# Refining an antibody Fv against a DUF3630 family protein

The target was a DUF3630 family protein from Pseudomonadota, or possibly one domain of it. The site combined several strands with neighboring loops and the end of the chain.

Target sequence: MAKTYLFLKPSELPLSASDLSAESVSPIGAEEVATCLKQALPSLAWSSPTEASGETENGWVEFSQPGEGSTRSLALRCSLRSDYSSLVQSLCDRFGWVAFDQTPMMFQPHRIPTAV

Starting Fv: VH: QVQLPESGPRLVKPSETLSLTCSVSGESINKNGRIWTWIRQHPGKGLEWIGNIYPNGDTNYSPSLKTRLTISIDTSKNQFYLRLNSATAADTAVYYCARGDLRFSEESGLTPYIAVWGQGTTVTVSS VL: DIVMTQSPLSLPVTPGEPASISCRSSQSLLNIGGYYSLDWYLQKPGQSPQLLIYLYSNRASGVPDRFSGSGSGTYFTLKISRVEAEDVGVYYCMQNVQKPYTFGQGTKVEIK

The two are predicted to dock like this:
Amino acid sequence: MAKTYLFLKPSELPLSASDLSAESVSPIGAEEVATCLKQALPSLAWSSPTEASGETENGWVEFSQPGEGSTRSLALRCSLRSDYSSLVQSLCDRFGWVAFDQTPMMFQPHRIPTAV
Amino acid sequence: QVQLPESGPRLVKPSETLSLTCSVSGESINKNGRIWTWIRQHPGKGLEWIGNIYPNGDTNYSPSLKTRLTISIDTSKNQFYLRLNSATAADTAVYYCARGDLRFSEESGLTPYIAVWGQGTTVTVSS
Amino acid sequence: DIVMTQSPLSLPVTPGEPASISCRSSQSLLNIGGYYSLDWYLQKPGQSPQLLIYLYSNRASGVPDRFSGSGSGTYFTLKISRVEAEDVGVYYCMQNVQKPYTFGQGTKVEIK
Repeated sequence: MAKTYLFLKPSELPLSASDLSAESVSPIGAEEVATCLKQALPSLAWSSPTEASGETENGWVEFSQPGEGSTRSLALRCSLRSDYSSLVQSLCDRFGWVAFDQTPMMFQPHRIPTAV
Repeated sequence: QVQLPESGPRLVKPSETLSLTCSVSGESINKNGRIWTWIRQHPGKGLEWIGNIYPNGDTNYSPSLKTRLTISIDTSKNQFYLRLNSATAADTAVYYCARGDLRFSEESGLTPYIAVWGQGTTVTVSS
Repeated sequence: DIVMTQSPLSLPVTPGEPASISCRSSQSLLNIGGYYSLDWYLQKPGQSPQLLIYLYSNRASGVPDRFSGSGSGTYFTLKISRVEAEDVGVYYCMQNVQKPYTFGQGTKVEIK
């Protein structure tokens, strides 16, 4: 019922999907995520240090980080009925993140999304 | 049903090149989220990952084999290949091609695993 | 390289009894998504390996629920609640967190 994107912070750009590993990805800490999302999406409501939701021009979004000890990724859950690819791309462009959707397609800063 | 028959010579002389073909049937080799993989099983030693190739041609090689190893893909034939130069007796093994899946899960992210194995082909390196 | 160590290497079993196989890694198997990327494979006599468990605890499609996986960090366990004759073969754990991907030595399960 929801579409999910997973954001990662690469150690170097551009990132090949074939190089994806714990060595090629840096942690995204909860403080960094909050700083970035408050800058880009100031209208989000924060229910915890690691969970935020709200309305965007693309539709409703829910951001979360999995587990207390896992800070390597950021999840975006959103509606299947809307196209969030421009929002995802803009976050990648702005913060130097890569993202994956469920097909999977890979988003990178300033690059057209590519199939994995 | 996806099937991955391996083919190639069963006997290879020392110093020659070991060459194998994996013919992918039941789906396109270009399908998203596939990681085409070679694994071998040495007599009495268990399983060893050799390397893989993505549909776009990107490869990863086991460091112990990297200097002798080439994995390639031909999307028009729906096949991928293993070449291992300068074969020695230590390369004697059953060779498997396999389909690795890179799957997305909301709870676990991207998770690679080996979903489908070929039947295996025995290659002996001997004079 | 991450070294994967299985115990026991040989496991004679009586049908109907439980069985347990352990797998220890030289480093944490936590993947970038925050889950342990440890898989279990079974190679029945004369066959290719087949996937039993992925992400340490998830059964692959068609795998009976008598198989279960658990663990964390560097220590993982495969359990068979009631062994059946068809469960004989060699069981391998595998990590796919860090290249080169590596397997345990195998545990041979056989009817005693």

The structures were modeled and every ranking is a prediction drawn from them, so nothing here was measured. Each trial changed the best design so far, called the incumbent, and was compared with it. Binder residues are marked heavy or light, and numbering runs sequentially along each chain rather than following an antibody scheme.

## 1. Light G34K

Light G34K ranked about level with the incumbent. The CDR-L1 glycine had no lasting contact with the target, and lysine only grazed target P66. Heavy F104 picked up packing against target F100, but the long, charged side chain apparently found little to do. The change was not kept.

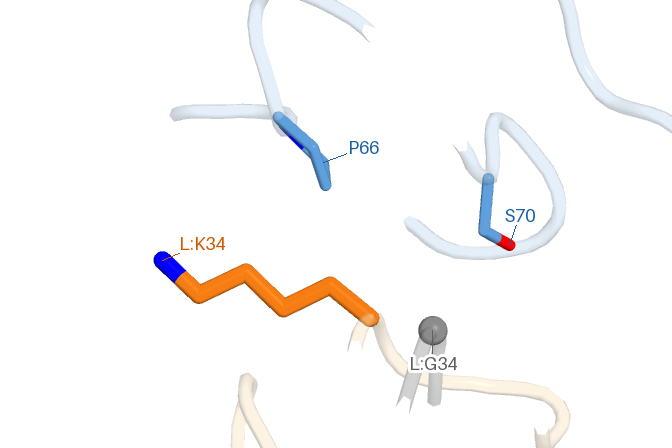
Light G34K near target P66 and S70, with the old side chain in gray, the new one in orange and target residues in blue. Here and below, any dashes link polar atoms that lie close in one sampled model; the text counts only contacts that most of the models share.

## 2. Heavy N60H

Heavy N60H left the ranking essentially unchanged. In CDR-H2, histidine preserved asparagine's hydrogen bond to the backbone of target S18, packed against that residue and added a hydrogen bond to target D19. Meanwhile, heavy Y54 lost its packing with target A17, as did heavy E106 with target T4. Gains and losses may have canceled, and asparagine stayed.

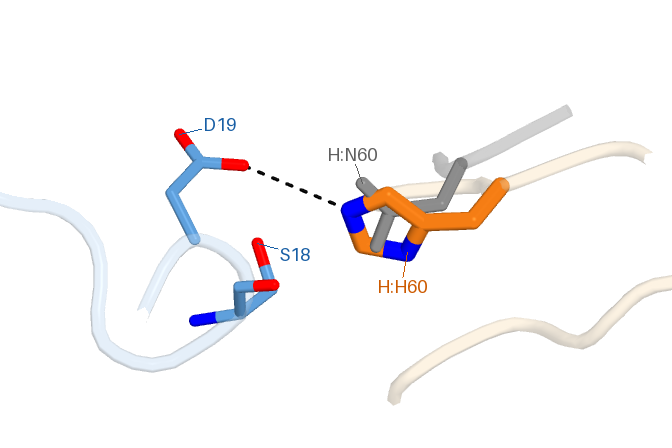
Heavy N60H beside target S18 and D19.

## 3. Heavy Y54N

With heavy Y54N, the design ranked worse. The CDR-H2 tyrosine had rested against target A17 and S18, whereas asparagine scarcely reached the latter. Light K99 also lost its hydrogen bond to the target S18 backbone. New contacts elsewhere, including heavy L102 against target A17, seemingly could not replace the broad aromatic ring. Tyrosine was retained.

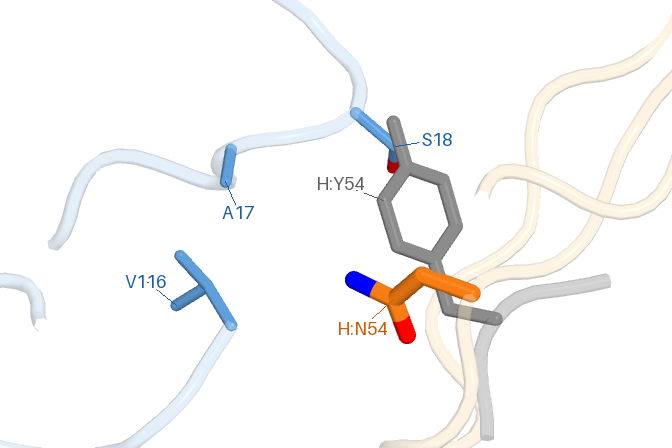
Heavy Y54N with target A17, S18 and V116.

## 4. Light I32V

Light I32V ranked better and became the incumbent. Isoleucine in CDR-L1 had packed against target L20, S21 and V25; valine, one carbon smaller, kept the last two. The gains came elsewhere: light L30 met target R72, and light Y56 both packed against and hydrogen-bonded to target E68. Trimming the side chain may have let the light chain settle more comfortably.

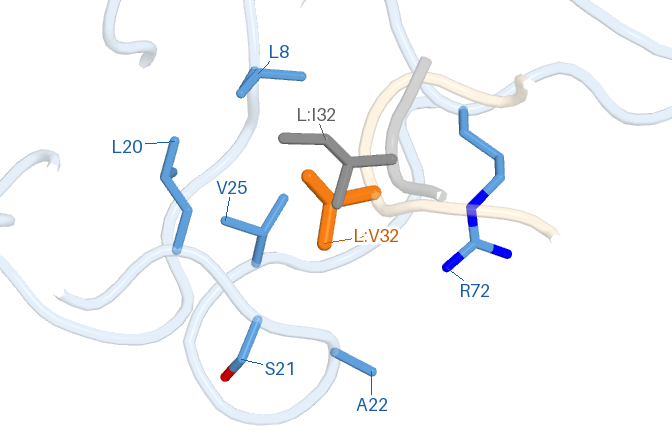
Light I32V among target L20, S21, V25 and R72.

## 5. Heavy N32S

Heavy N32S made no appreciable difference to the ranking. Serine kept this CDR-H1 position against target A115 and added hydrogen bonds to the backbones of target P104 and V116, while light Y56 stopped packing against target E68. Extra hydrogen bonds need not pay, since polar groups give up water to form them. The incumbent stood.

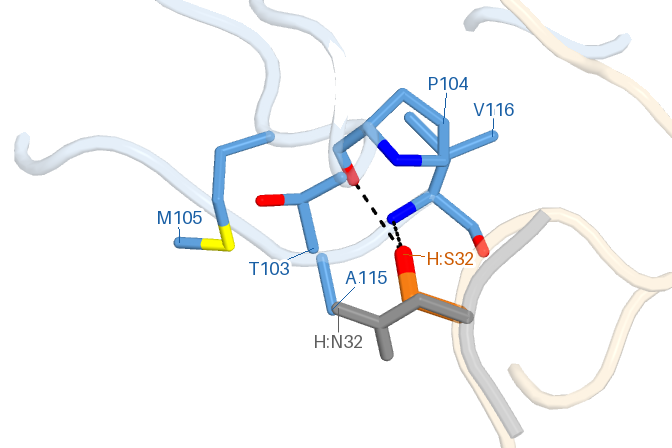
Heavy N32S near target P104, A115 and V116.

## 6. Light G34P

The design carrying light G34P ranked worse and was dropped. In the incumbent, glycine formed a backbone-to-backbone hydrogen bond with target E68. Proline exchanged this for packing against target P66. Although CDR-L3 gained contacts, light G33 lost its hydrogen bond to target S73 and light L30 left target R72. Lysine had been tolerated here earlier, so the likely problem was proline's rigid backbone or missing amide hydrogen.

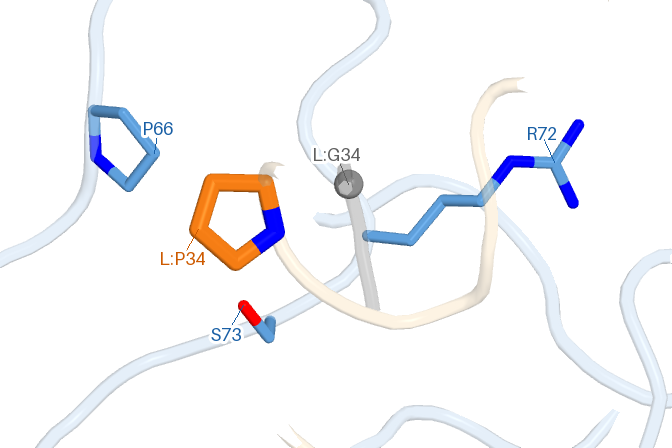
Light G34P with target P66, R72 and S73.

## 7. Heavy N60S

Heavy N60S ranked far worse. Serine lost the hydrogen bond to the target S18 backbone and found no stable replacement. The binder shifted on the target, and heavy D58 lost its own hydrogen bond to target S18. Asparagine and histidine had both spanned this gap, which suggests that serine was too short. Asparagine remained.

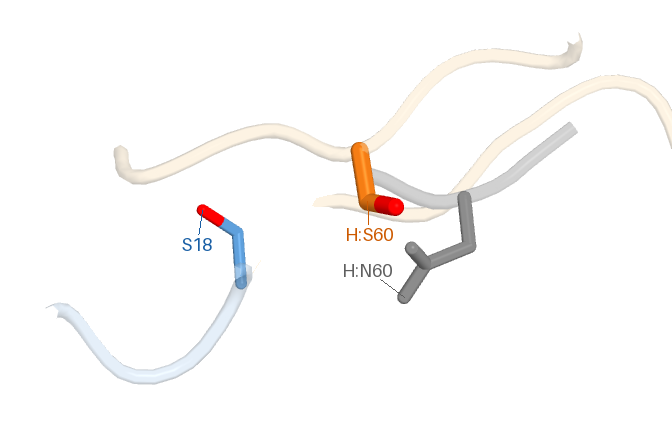
Heavy N60S and target S18.

## 8. Heavy F104L

Heavy F104L produced a design that ranked better, and it was carried forward. In the incumbent, this CDR-H3 phenylalanine lay against target L6 and Q102. Leucine kept both and also reached target Y5, F100 and D101, while heavy N32 gained a hydrogen bond to the target P104 backbone. A branched aliphatic side chain probably fitted this surface more closely than a flat ring.

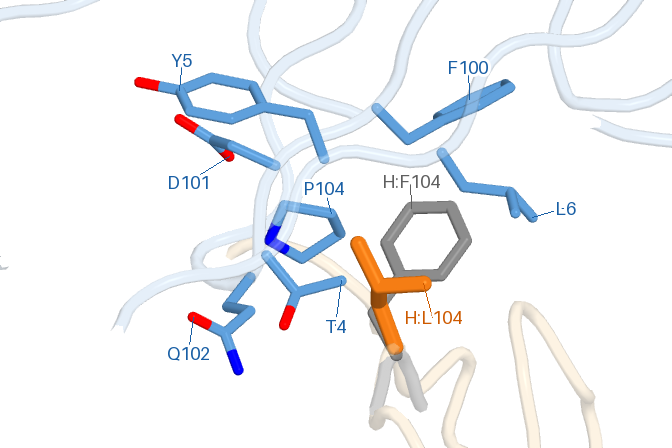
Heavy F104L among target Y5, L6, F100, D101 and Q102.

## 9. Heavy Y54L + light G34Y + light K99R

Together, heavy Y54L + light G34Y + light K99R ranked far worse. Heavy L54 still covered target A17 and S18. Light Y34 spread over target P66, G67, S70 and T71 and hydrogen-bonded to the target S73 backbone, but lost glycine's backbone bond with target E68. In CDR-L3, light R99 traded a hydrogen bond to the target S18 backbone for a salt bridge with target D19.

Heavy N32 and heavy D58 also lost hydrogen bonds. These losses may have outweighed the new contacts, though no single change could be blamed. None was kept.

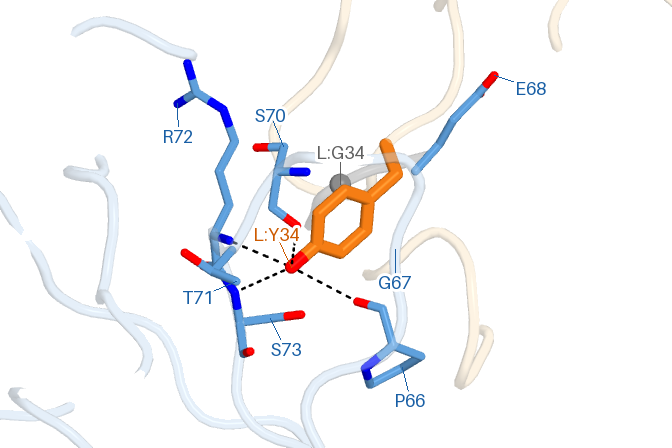
Light G34Y alongside target P66, G67, E68, S70, T71 and S73.

## 10. Heavy N32S + light G33L + light Y56V

Together, heavy N32S + light G33L + light Y56V ranked better, and all three entered the incumbent. Heavy S32 kept asparagine's hydrogen bond to the target P104 backbone and added one to the backbone of target V116. Light L33 packed against target R72, replacing glycine's backbone bond to target S73. In CDR-L2, light V56 gave up tyrosine's contacts with target E68, which gained a hydrogen bond from light Y36 instead.

Light V32 also met target R72, as light L30 and N31 released it. Arginine's aliphatic stem plausibly suited these hydrophobic neighbors. Still, the credit belonged to the combination: heavy N32S alone had been neutral in an earlier design, and neither light change was tried separately.

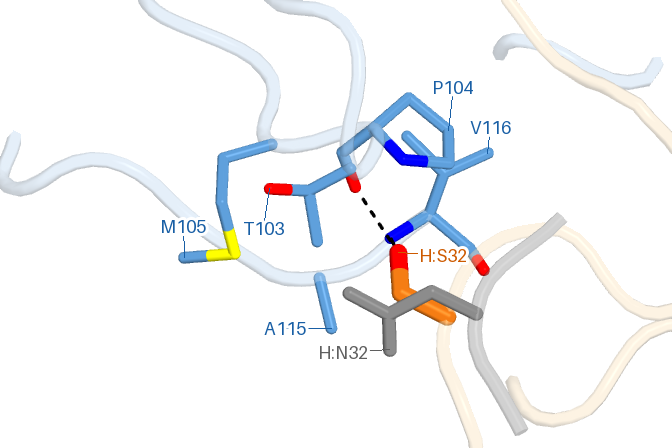
Heavy N32S beside target T103, P104, A115 and V116.

## 11. Light N31D

Light N31D ranked worse and was discarded. The CDR-L1 asparagine had no persistent target contact by this stage, and aspartate merely brushed target R72 without forming a salt bridge. Light V32 lost its packing against that arginine, although heavy Y54 and light L33 gained contacts. The charge may have disturbed the loop, but the contacts did not clearly explain the result.

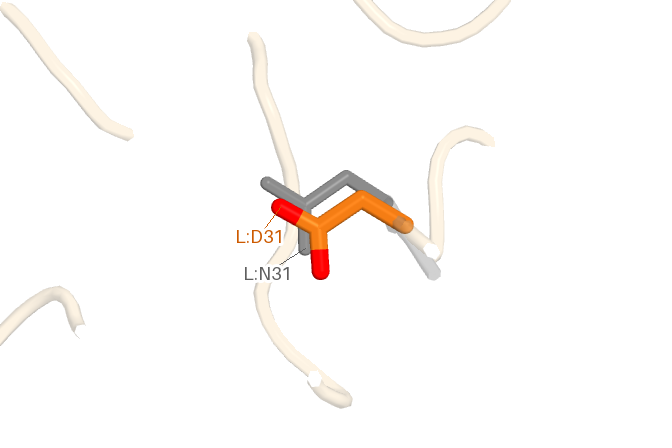
Light N31D, with no target residue close enough to be drawn.

## 12. Heavy L102F + heavy L104F + light Y35Q

The combination heavy L102F + heavy L104F + light Y35Q ranked far worse. In CDR-H3, heavy F102 replaced glancing contacts with packing against target L20, F100, P104 and V116. Heavy F104, however, lost leucine's contacts with target Y5 and D101. In CDR-L1, light Q35 lost tyrosine's packing against target G67, and light V32 came away from target A22 and R72.

Undoing the favorable change from trial 8 probably contributed, but its share could not be separated. The incumbent was retained.

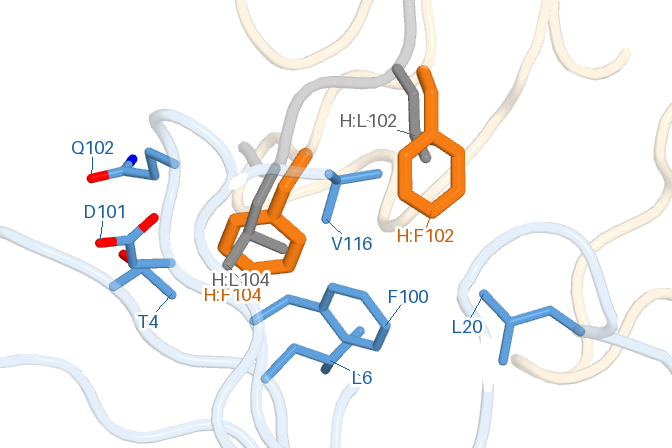
Heavy L102F and heavy L104F with target T4, L6, L20, F100, Q102 and V116.

## 13. Light V97S

After light V97S, the ranking was much the same. Neither side chain at this CDR-L3 position engaged the target consistently, which may explain the indifference. Light K99 gained a hydrogen bond to the target S18 backbone without evident benefit. Valine stayed.

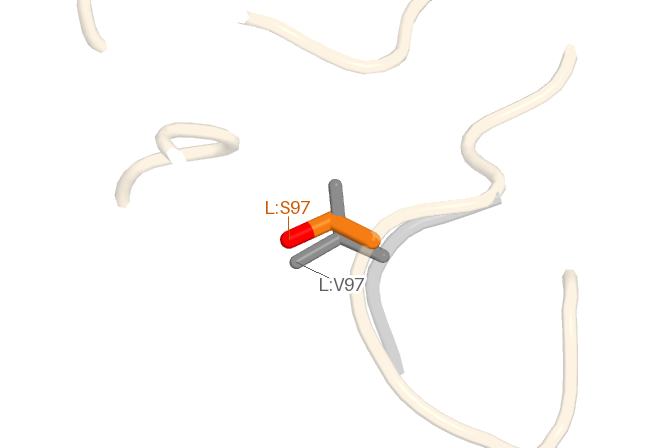
Light V97S, with no target residue near enough to appear.

## 14. Heavy P55I

Heavy P55I ranked on a par with the incumbent. The CDR-H2 proline had only skimmed target V116, whereas isoleucine packed against target A115 and V116. Extra hydrophobic contact at the end of the target chain apparently offered little, and the change was not adopted.

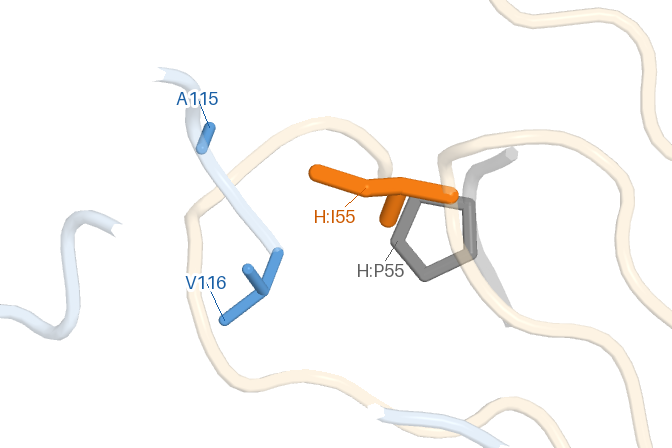
Heavy P55I next to target A115 and V116.

## 15. Heavy S32I + heavy Y54F + heavy R103T

With heavy S32I + heavy Y54F + heavy R103T, the design ranked far worse. Heavy I32 packed against target T103, P104 and A115 but lost serine's hydrogen bonds to the target backbone. Heavy F54 preserved the packing against target S18, and heavy T103 in CDR-H3 lost arginine's faint contact with target Q102. Light V32 again left target R72.

Placing a nonpolar group beside polar backbone atoms was a plausible cost, although the trial did not isolate it. All three changes were set aside.

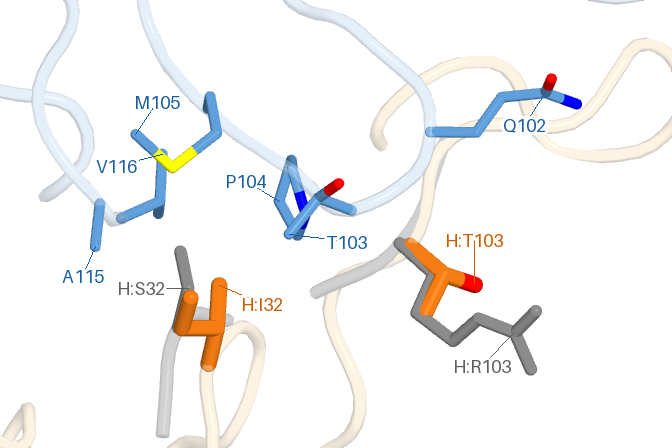
Heavy S32I and heavy R103T near target Q102, T103, P104, A115 and V116.

## What this target wants from a binder

The best design came from trial 10. It carried heavy N32S + heavy F104L + light I32V + light G33L + light Y56V, ranked far better than the start and had a confidently predicted interface.

Final Fv: VH: QVQLPESGPRLVKPSETLSLTCSVSGESINKSGRIWTWIRQHPGKGLEWIGNIYPNGDTNYSPSLKTRLTISIDTSKNQFYLRLNSATAADTAVYYCARGDLRLSEESGLTPYIAVWGQGTTVTVSS VL: DIVMTQSPLSLPVTPGEPASISCRSSQSLLNVLGYYSLDWYLQKPGQSPQLLIYLVSNRASGVPDRFSGSGSGTYFTLKISRVEAEDVGVYYCMQNVQKPYTFGQGTKVEIK

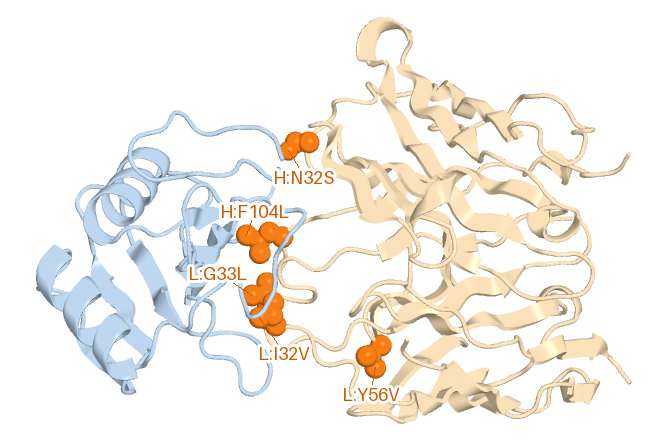
The whole final complex, with the target in pale blue, the binder in pale orange and side chains that differ from the start as orange spheres.

In CDR-H3, the predictions favor leucine over phenylalanine at heavy 104, against target T4, Y5, L6, D101 and Q102. Nearby, heavy L110 packed against target F100 and heavy E106 formed a salt bridge with target R77, though neither position was varied.

Around target S16 and S18, they favor keeping a large side chain such as tyrosine at heavy 54, alongside the hydrogen bonds of heavy D58. Heavy 60 suited asparagine or histidine, even though it was not among the final model's steady contacts. At heavy 32, a small polar residue, serine or asparagine, could bond to the target backbone.

In CDR-L1, the predictions favor compact valine at light 32. The best design paired it with light L33 against target R72, placed light Y35 on target G67, and held target E68 through light Y36 and the light G34 backbone.

They argue against proline at light 34, aspartate at light 31, asparagine at heavy 54 and serine at heavy 60. Added packing was no guarantee of stronger predicted binding, so each new contact should be weighed against what it displaces.